# A nanobody against a PqqD family protein

The starting design is a nanobody that lays its CDR3 loop between a helix and a strand of its target, a bacterial PqqD family protein. None of these binders has been made or tested; all structures and binding effects are predictions.

Target: MNASTGQLDIKFEKNPSVVTRKVAGETILVPITKSIGNEPCLYTLDDTATFLWERLDGQRTGRDLVNELALSYEVGQEQAVTDVQAFLEQLKSVELVRSL

Starting design: QVQLQESGGGLVQAGGSLRLSCAASGHVNLIKNVGWFRQAPGKEREFVGAIRWSDNGTSYADSVKDRFTISRDNAKNTVYLEMNNLKPEDTAVYYCAAELDLSLVKPIGGPVIYWGQGTQVTVSS

Predicted complex (target, then binder):
Amino acid sequence: MNASTGQLDIKFEKNPSVVTRKVAGETILVPITKSIGNEPCLYTLDDTATFLWERLDGQRTGRDLVNELALSYEVGQEQAVTDVQAFLEQLKSVELVRSL
Amino acid sequence: QVQLQESGGGLVQAGGSLRLSCAASGHVNLIKNVGWFRQAPGKEREFVGAIRWSDNGTSYADSVKDRFTISRDNAKNTVYLEMNNLKPEDTAVYYCAAELDLSLVKPIGGPVIYWGQGTQVTVSS
């Protein structure tokens, strides 16, 4: 319910307990805190997800991410909203980001 | 994070019926599939059936096909397992499990699955 349009006005930052590694051209996310229930694993991001991840700086809102994605890739505004919202929700679900 | 809570278990006579519920909360928009599993004492957990979130397609283990039905109430974020013509061999702890759609934040080593605590079903002979 509140995850869709409300998220676009919220700022997000990487969880400080997550380390980013670049391995053979892939972006790997490494949570360094204790395991939380079902989430002791590593995560990989494709190029688009990496683009967004690198811009989670505590200053950009979800809307800023949408605008930057749409400018950098050949996607319409509506698709960019969908992609950014899905990405942010997935990151939150496994505690890789914090909302501010 | 998705939380799952099973309910509806209990004692039932052979030939009887029971309906289990699996209520989901948290990041429910990320659910891709919900499955039902069961584990009898001393045995490995076995697949019972599943429902796909995108189109409500269902699948079942051969041992329960034609006796069990999985359905979903989208408004309540709840999945049901309707069990008919129950047999003593259906006695087990029943678990629901949710597989998340993490297509953009891909876990290494397999899908992220959240499990409920389980509900006991006992079928008396």
């Amino acid at each position: 319910m509140n995850a869709s349009t409300g998220q676009l006005d919220i700022k997000f930052e990487k969880n400080p307990s997550v380390v980013t590694r670049k391995v053979a051209g892939e972006t790997i996310l490494v949570p360094i805190t204790k395991s939380i229930g079902n989430e002791p694993c590593l995560y990989t991001l494709d190029d688009t997800a990496t683009f967004l991840w690198e811009r989670l700086d505590g200053q950009r809102t979800g809307r800023d991410l949408v605008n930057e994605l749409a400018l950098s890739y050949e996607v319409g505004q509506e698709q960019a909203v969908t992609d950014v919202q899905a990405f942010l929700e997935q990151l939150k679900s496994v505690e890789l980001v914090r909302s501010l | 994070q998705v939380q799952l809570q099973e309910s509806g278990g209990g004692l039932v006579q052979a030939g009887g019926s029971l309906r289990l519920s699996c209520a989901a909360s948290g990041h429910v928009n990320l659910i891709k599939n919900v499955g039902w599993f069961r584990q009898a004492p001393g045995k490995e957990r076995e697949f019972v059936g599943a429902i796909r979130w995108s189109d409500n397609g269902t699948s079942y283990a051969d041992s329960v096909k034609d006796r069990f039905t999985i359905s979903r109430d989208n408004a309540k974020n709840t999945v049901y397992l309707e069990m008919n013509n129950l047999k003593p061999e259906d006695t087990a702890v029943y678990y629901c499990a949710a597989e998340l759609d993490l297509s953009l934040v891909k876990p290494i080593g397999g899908p992220v699955i959240y499990w409920g605590q389980g509900t006991q079903v006992t079928v008396s002979s």

Numbering runs sequentially along each chain, not by an antibody scheme. In CDR3, Leu102 through Val105 gather around the target's helical Gln90. Pro107 rests on target Tyr43, while Lys106 and Ile108 form backbone-to-backbone hydrogen bonds with target Thr44 and Leu42, respectively. His27 and Leu30 of CDR1 lean on the helix, and framework Gln1 bonds to the backbone of target Ser93.

Every mutation is in the binder, and each trial is built on and compared with the parent sequence, the best design so far.

## Trial 1

Would Leu104 to Trp with Ile113 to Leu bind less well than the starting design?

No, it is predicted to bind better, and becomes the parent sequence. Trp104 keeps leucine's contacts with target Ala86, Phe87 and Gln90 and adds Thr48, Ala49 and Asp83, although binder Val105 loses some contact. Leu113 has no steady partner, so the broad ring bridging two helices is the likelier cause.

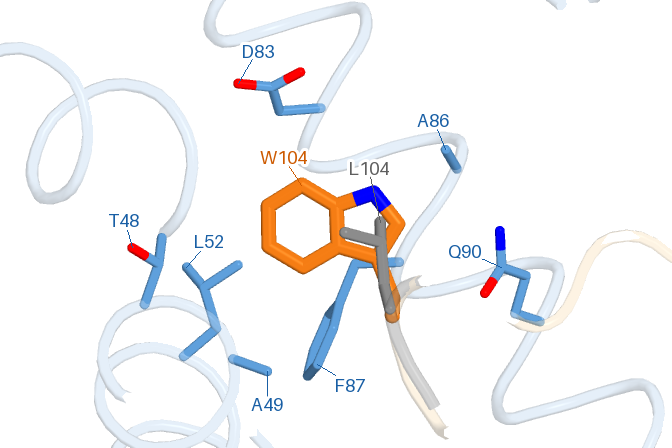
Leu104 to Trp, old side chain gray and new orange, with target residues including Thr48, Ala49 and Phe87 in blue. Each close-up shows one of several predicted models, with close polar atoms joined by dashes; some don't hold up in repeat predictions, and the text doesn't count them.

## Trial 2

True or false: with Leu102 to Tyr, Trp104 to Lys and Val112 to Trp, the nanobody no longer binds as well?

True; predicted binding is far worse, and no reliable pose emerges. All three original side chains lie against the target. Putting charged lysine in tryptophan's largely nonpolar site is plausibly costly, though either new ring could also interfere.

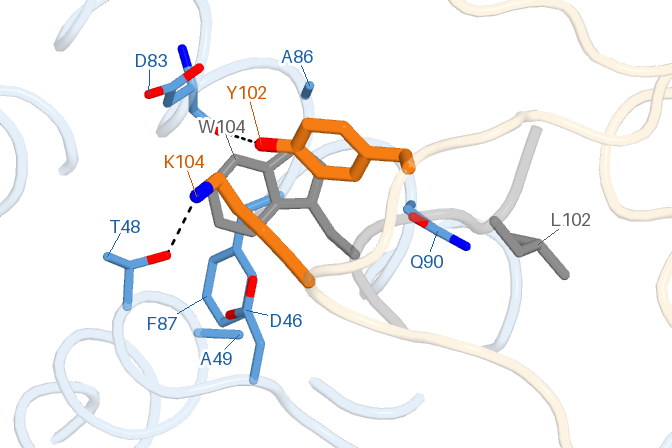
Trp104 to Lys and Leu102 to Tyr, with target Asp83, Phe87 and Gln90.

## Trial 3

What would you anticipate from Trp104 to Tyr, Val105 to Ser and Ile108 to Met?

A steep decline in predicted binding. The variant cannot be placed with confidence, so only the old contacts offer clues. Val105 sits among target Tyr43, Leu45 and Leu91, greasy neighbours that probably suit serine poorly, but the other mutations may share responsibility.

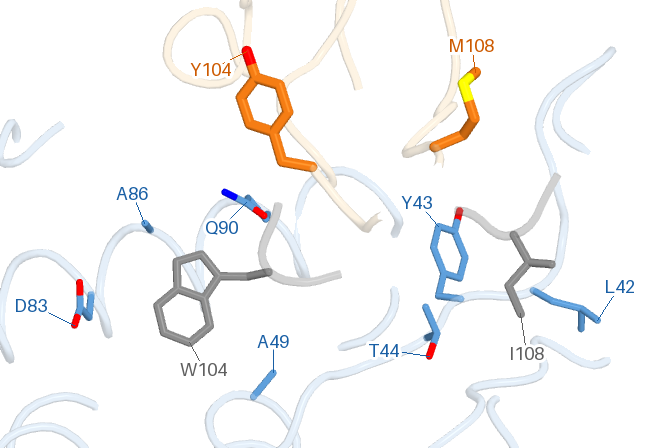
Ile108 to Met and Trp104 to Tyr, laid onto the parent's pose, with target Leu42, Tyr43 and Gln90.

## Trial 4

Does Ser103 to Asn with Tyr114 to Trp damage binding?

It doesn't; modelled binding is about the same. Asn103 adds a side-chain hydrogen bond to target Gln90, and Trp114 settles on target Val94, which tyrosine only grazes. The extra contacts bring no clear benefit, and neither mutation is kept.

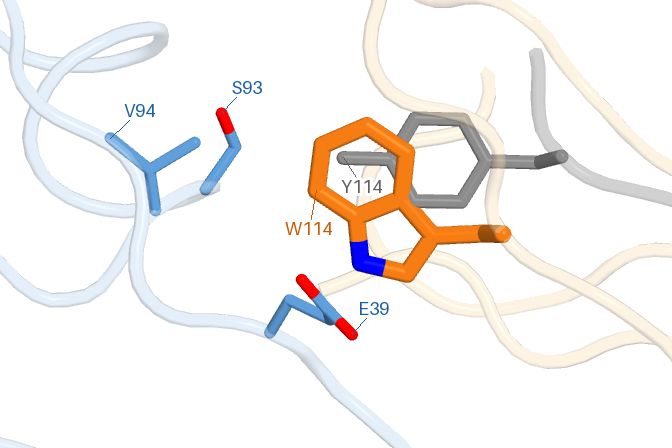
Tyr114 to Trp, with target Glu39, Ser93 and Val94.

## Trial 5

What is the expected outcome of Leu102 to Thr with Trp104 to Leu?

Binding is predicted to be impaired. Thr102 gives up leucine's hold on target Val94 and only brushes Gln90, while Leu104 cannot reach target Thr48, Ala49 or Asp83. Binder Val105 regains its starting contacts, apparently too little to repay the lost packing.

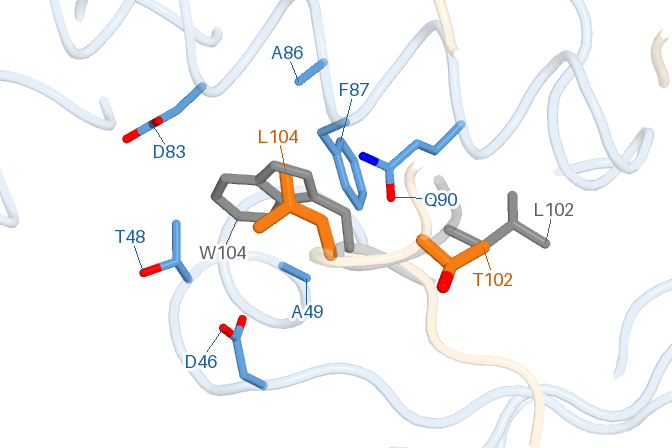
Trp104 to Leu and Leu102 to Thr, with target Thr48, Ala49 and Gln90.

## Trial 6

Would Asn29 to Tyr with Leu30 to Phe bind less well than the parent sequence?

Yes, its computed binding is weaker. Tyr29 loses asparagine's faint contact with target Glu89, while Phe30 keeps leucine's partners and adds target Ala86. These small shifts do not readily explain the decline.

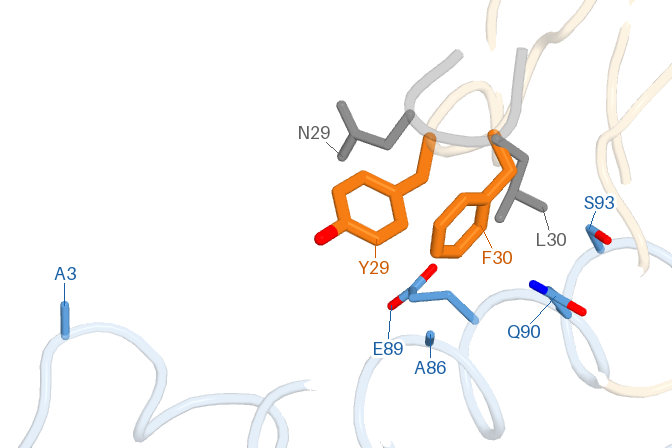
Leu30 to Phe and Asn29 to Tyr, with target Ala86, Glu89 and Gln90.

## Trial 7

True or false: Trp104 to Leu with Ile108 to Trp weakens binding?

True, according to the prediction. Leu104 again falls short of target Thr48, Ala49 and Asp83. Trp108 preserves the backbone bond to target Leu42 but loses Tyr43, so a large ring here seems no substitute for one at 104.

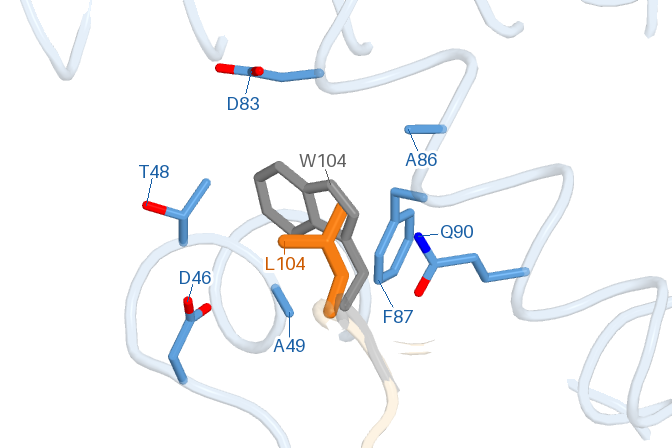
Trp104 to Leu, with target Thr48, Ala49 and Asp83.

## Trial 8

If you tried Ser103 to Thr, Val105 to Met and Tyr114 to Phe, what would you anticipate?

An improvement in predicted binding, and all three are carried forward. Thr103 adds a side-chain hydrogen bond to target Gln90. Met105 keeps target Tyr43, Gln90 and Leu91 but not Leu45, and Phe114 makes only glancing contact. Binder Trp104 now reaches target Leu52, suggesting a better-seated loop, though no single mutation can be credited.

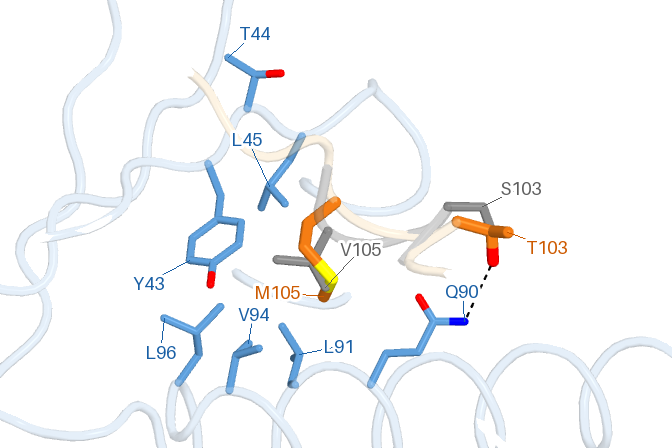
Val105 to Met and Ser103 to Thr, with target Tyr43, Gln90 and Leu91.

## Trial 9

Do Thr103 to Arg, Met105 to Trp and Ile108 to Ala damage binding?

They do; modelled binding suffers severely, leaving no trustworthy pose. Tryptophan may overfill methionine's place between target Tyr43 and Leu91, arginine may disturb the bonds to target Gln90, and alanine offers little to cover target Leu42 and Thr44.

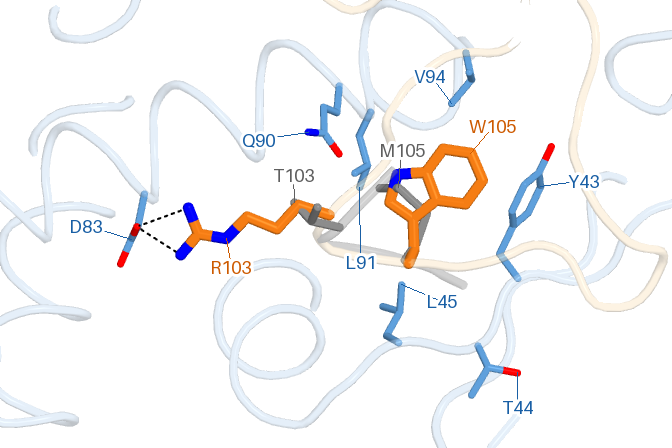
Met105 to Trp and Thr103 to Arg, with target Tyr43, Gln90 and Leu91.

## Trial 10

How should Val28 to Ile with Asn33 to Ser compare with the parent sequence?

Binding is expected to be comparable, and the parent sequence stays. Neither CDR1 position holds the target steadily before or after, which probably explains the tolerance.

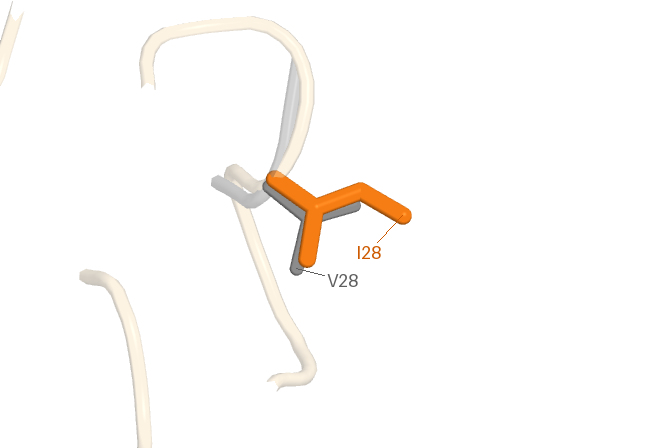
Val28 to Ile, with no target residue near enough to draw.

## Trial 11

Would Asn29 to Tyr with Phe114 to Tyr bind less well?

Yes, weaker binding is predicted. Tyr29 gains a hydrogen bond to target Glu89, and Tyr114 meets target Asn38 and bonds to the Ser93 backbone. However, binder Leu30 slips off target Glu89. Surface hydrogen bonds compete with water, so the new ones may be worth little.

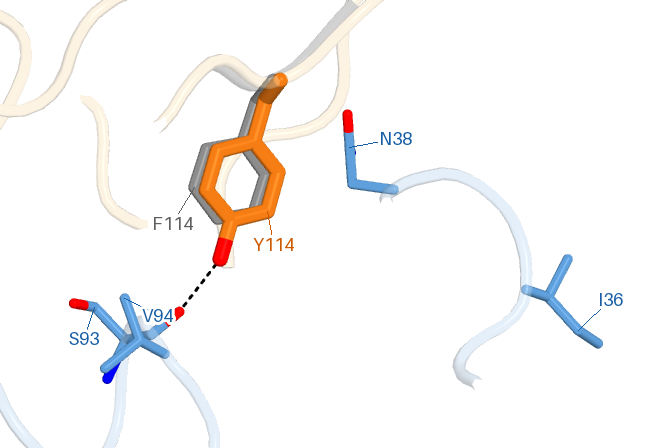
Phe114 to Tyr, with target Ile36, Asn38 and Ser93.

## Trial 12

True or false: with Thr103 to Ser, Val112 to Leu and Phe114 to Tyr, the nanobody no longer matches the parent sequence?

True; it is computed to bind less well. Ser103 keeps the hydrogen bonding to target Gln90, and Tyr114 stays peripheral. Leu112 only skims target Cys41 and Tyr43, where valine sits snugly, so poorer fit there may contribute.

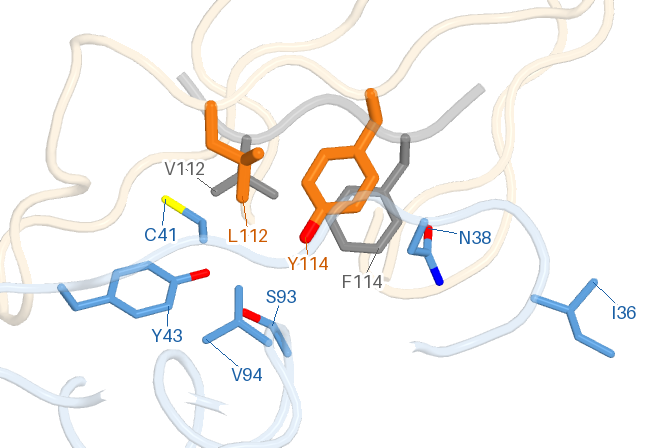
Val112 to Leu and Phe114 to Tyr, with target Cys41, Tyr43 and Val94.

## Trial 13

What would you anticipate from Asp101 to Glu, Gly110 to Pro and Val112 to Pro?

Better predicted binding, making this the parent sequence. Pro112 keeps hold of target Cys41, though not Tyr43; Pro110 brushes that cysteine, and binder Pro107 now rests on it. Glu101, like aspartate, scarcely meets target Gln90. Prolines restrict the backbone and may steady the loop's bound shape, but the three effects cannot be separated.

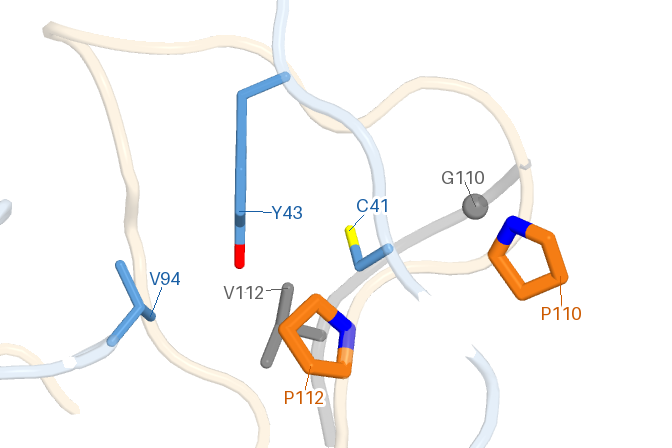
Val112 to Pro and Gly110 to Pro, with target Cys41, Tyr43 and Val94.

## Trial 14

Do Asn33 to Ser, Arg52 to Asn and Gly57 to Ser harm binding?

They don't; predicted binding is stable, and the parent sequence stays. These CDR1 and CDR2 positions have no lasting target contact in either form. Binder Pro107 loses target Cys41 at no evident cost.

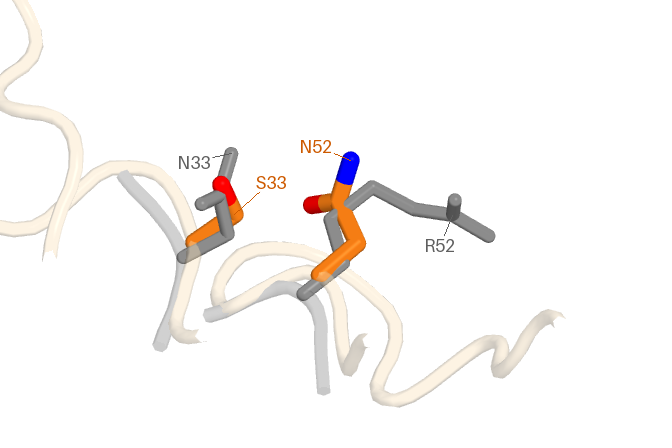
Asn33 to Ser and Arg52 to Asn, with no target residue near enough to draw.

## Trial 15

What is the expected outcome of Leu102 to Tyr with Leu113 to Asp?

Binding is predicted to be greatly impaired. Tyr102 adds target Tyr43 and Val94, but binder Thr103 loses its side-chain bond to target Gln90, and binder Trp104 loses target Leu52. The ring may unseat the loop. Alternatively, Asp113 may be repelled by target Glu39, which leucine lightly touches.

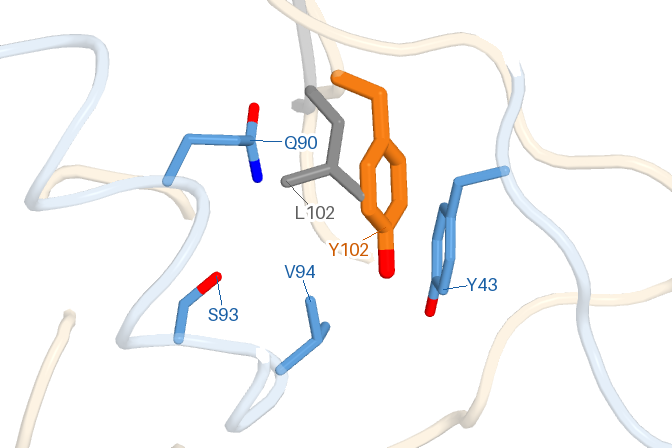
Leu102 to Tyr, with target Tyr43, Gln90 and Val94.

## Trial 16

Would Leu102 to Ala, Trp104 to Tyr and Phe114 to Leu give a weaker binder?

Yes, far weaker in the prediction. Tyr104 hydrogen-bonds to target Asp83 but abandons Thr48, Ala49 and Leu52, and Ala102 hardly reaches target Gln90. Leu114 gains target Ile36, which apparently cannot offset these central losses.

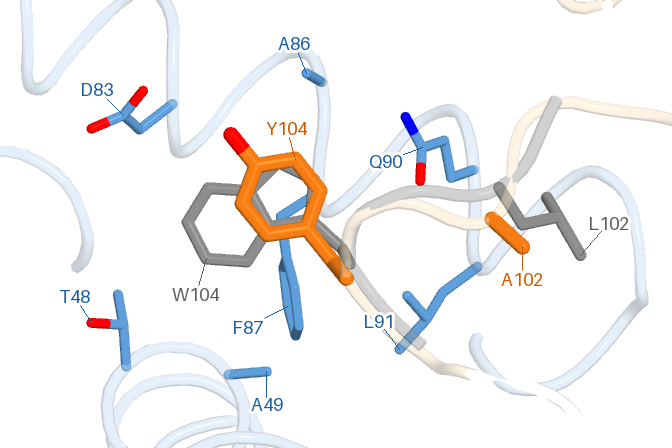
Trp104 to Tyr and Leu102 to Ala, with target Ala49, Asp83 and Gln90.

## Trial 17

True or false: Leu30 to Asn with Thr103 to Ser weakens binding?

True; computed binding declines. Asn30 trades leucine's packing against target Glu89 and Gln90 for a hydrogen bond to Ser93. Ser103 retains threonine's bonds, but binder Leu102 shifts from target Gln90 to Val94. Reduced cover around that glutamine is a plausible cause.

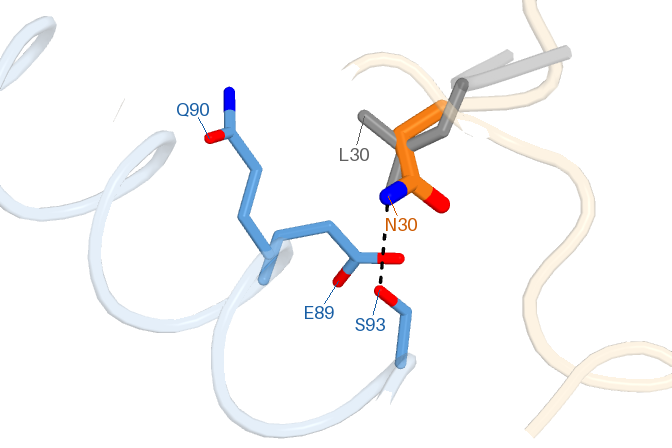
Leu30 to Asn, with target Glu89, Gln90 and Ser93.

## What the target wants

The best design comes from trial 13 and includes the mutations of trials 1 and 8. It is predicted to bind far better than the start, with a confidently modelled interface.

Final design: QVQLQESGGGLVQAGGSLRLSCAASGHVNLIKNVGWFRQAPGKEREFVGAIRWSDNGTSYADSVKDRFTISRDNAKNTVYLEMNNLKPEDTAVYYCAAELELTWMKPIGPPPLFWGQGTQVTVSS

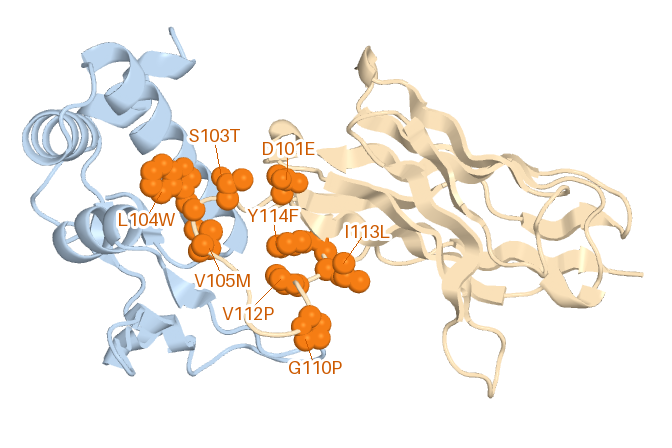
The final complex, target pale blue and binder pale orange, with side chains that differ from the start as orange spheres.

The predictions favor a mostly hydrophobic CDR3 built around Trp104, which spans the target's helices from Ala49 and Leu52 to Phe87. Every variant replacing it fares worse, though always alongside other mutations. Beside it, they favor leucine at 102, threonine at 103 bonding to target Gln90, and a medium-sized nonpolar residue such as methionine at 105. In CDR1, Leu30 helps cover the same glutamine.

Along the target's strand, the favored binder keeps the backbone bonds of Lys106 and Ile108 and the packing of Pro107 and Ile108, followed by prolines at 110 and 112 near target Cys41. Binder positions 28, 33, 52 and 57 tolerate the changes tried.

The combinations to avoid shrink binder residues 102, 104 or 108, put tyrosine at 29 or 102, make 30 or 105 polar or aromatic, place aspartate at 113, or return Phe114 to tyrosine. Added surface hydrogen bonds do not reliably help; the predictions favor preserving the close fit around target Gln90.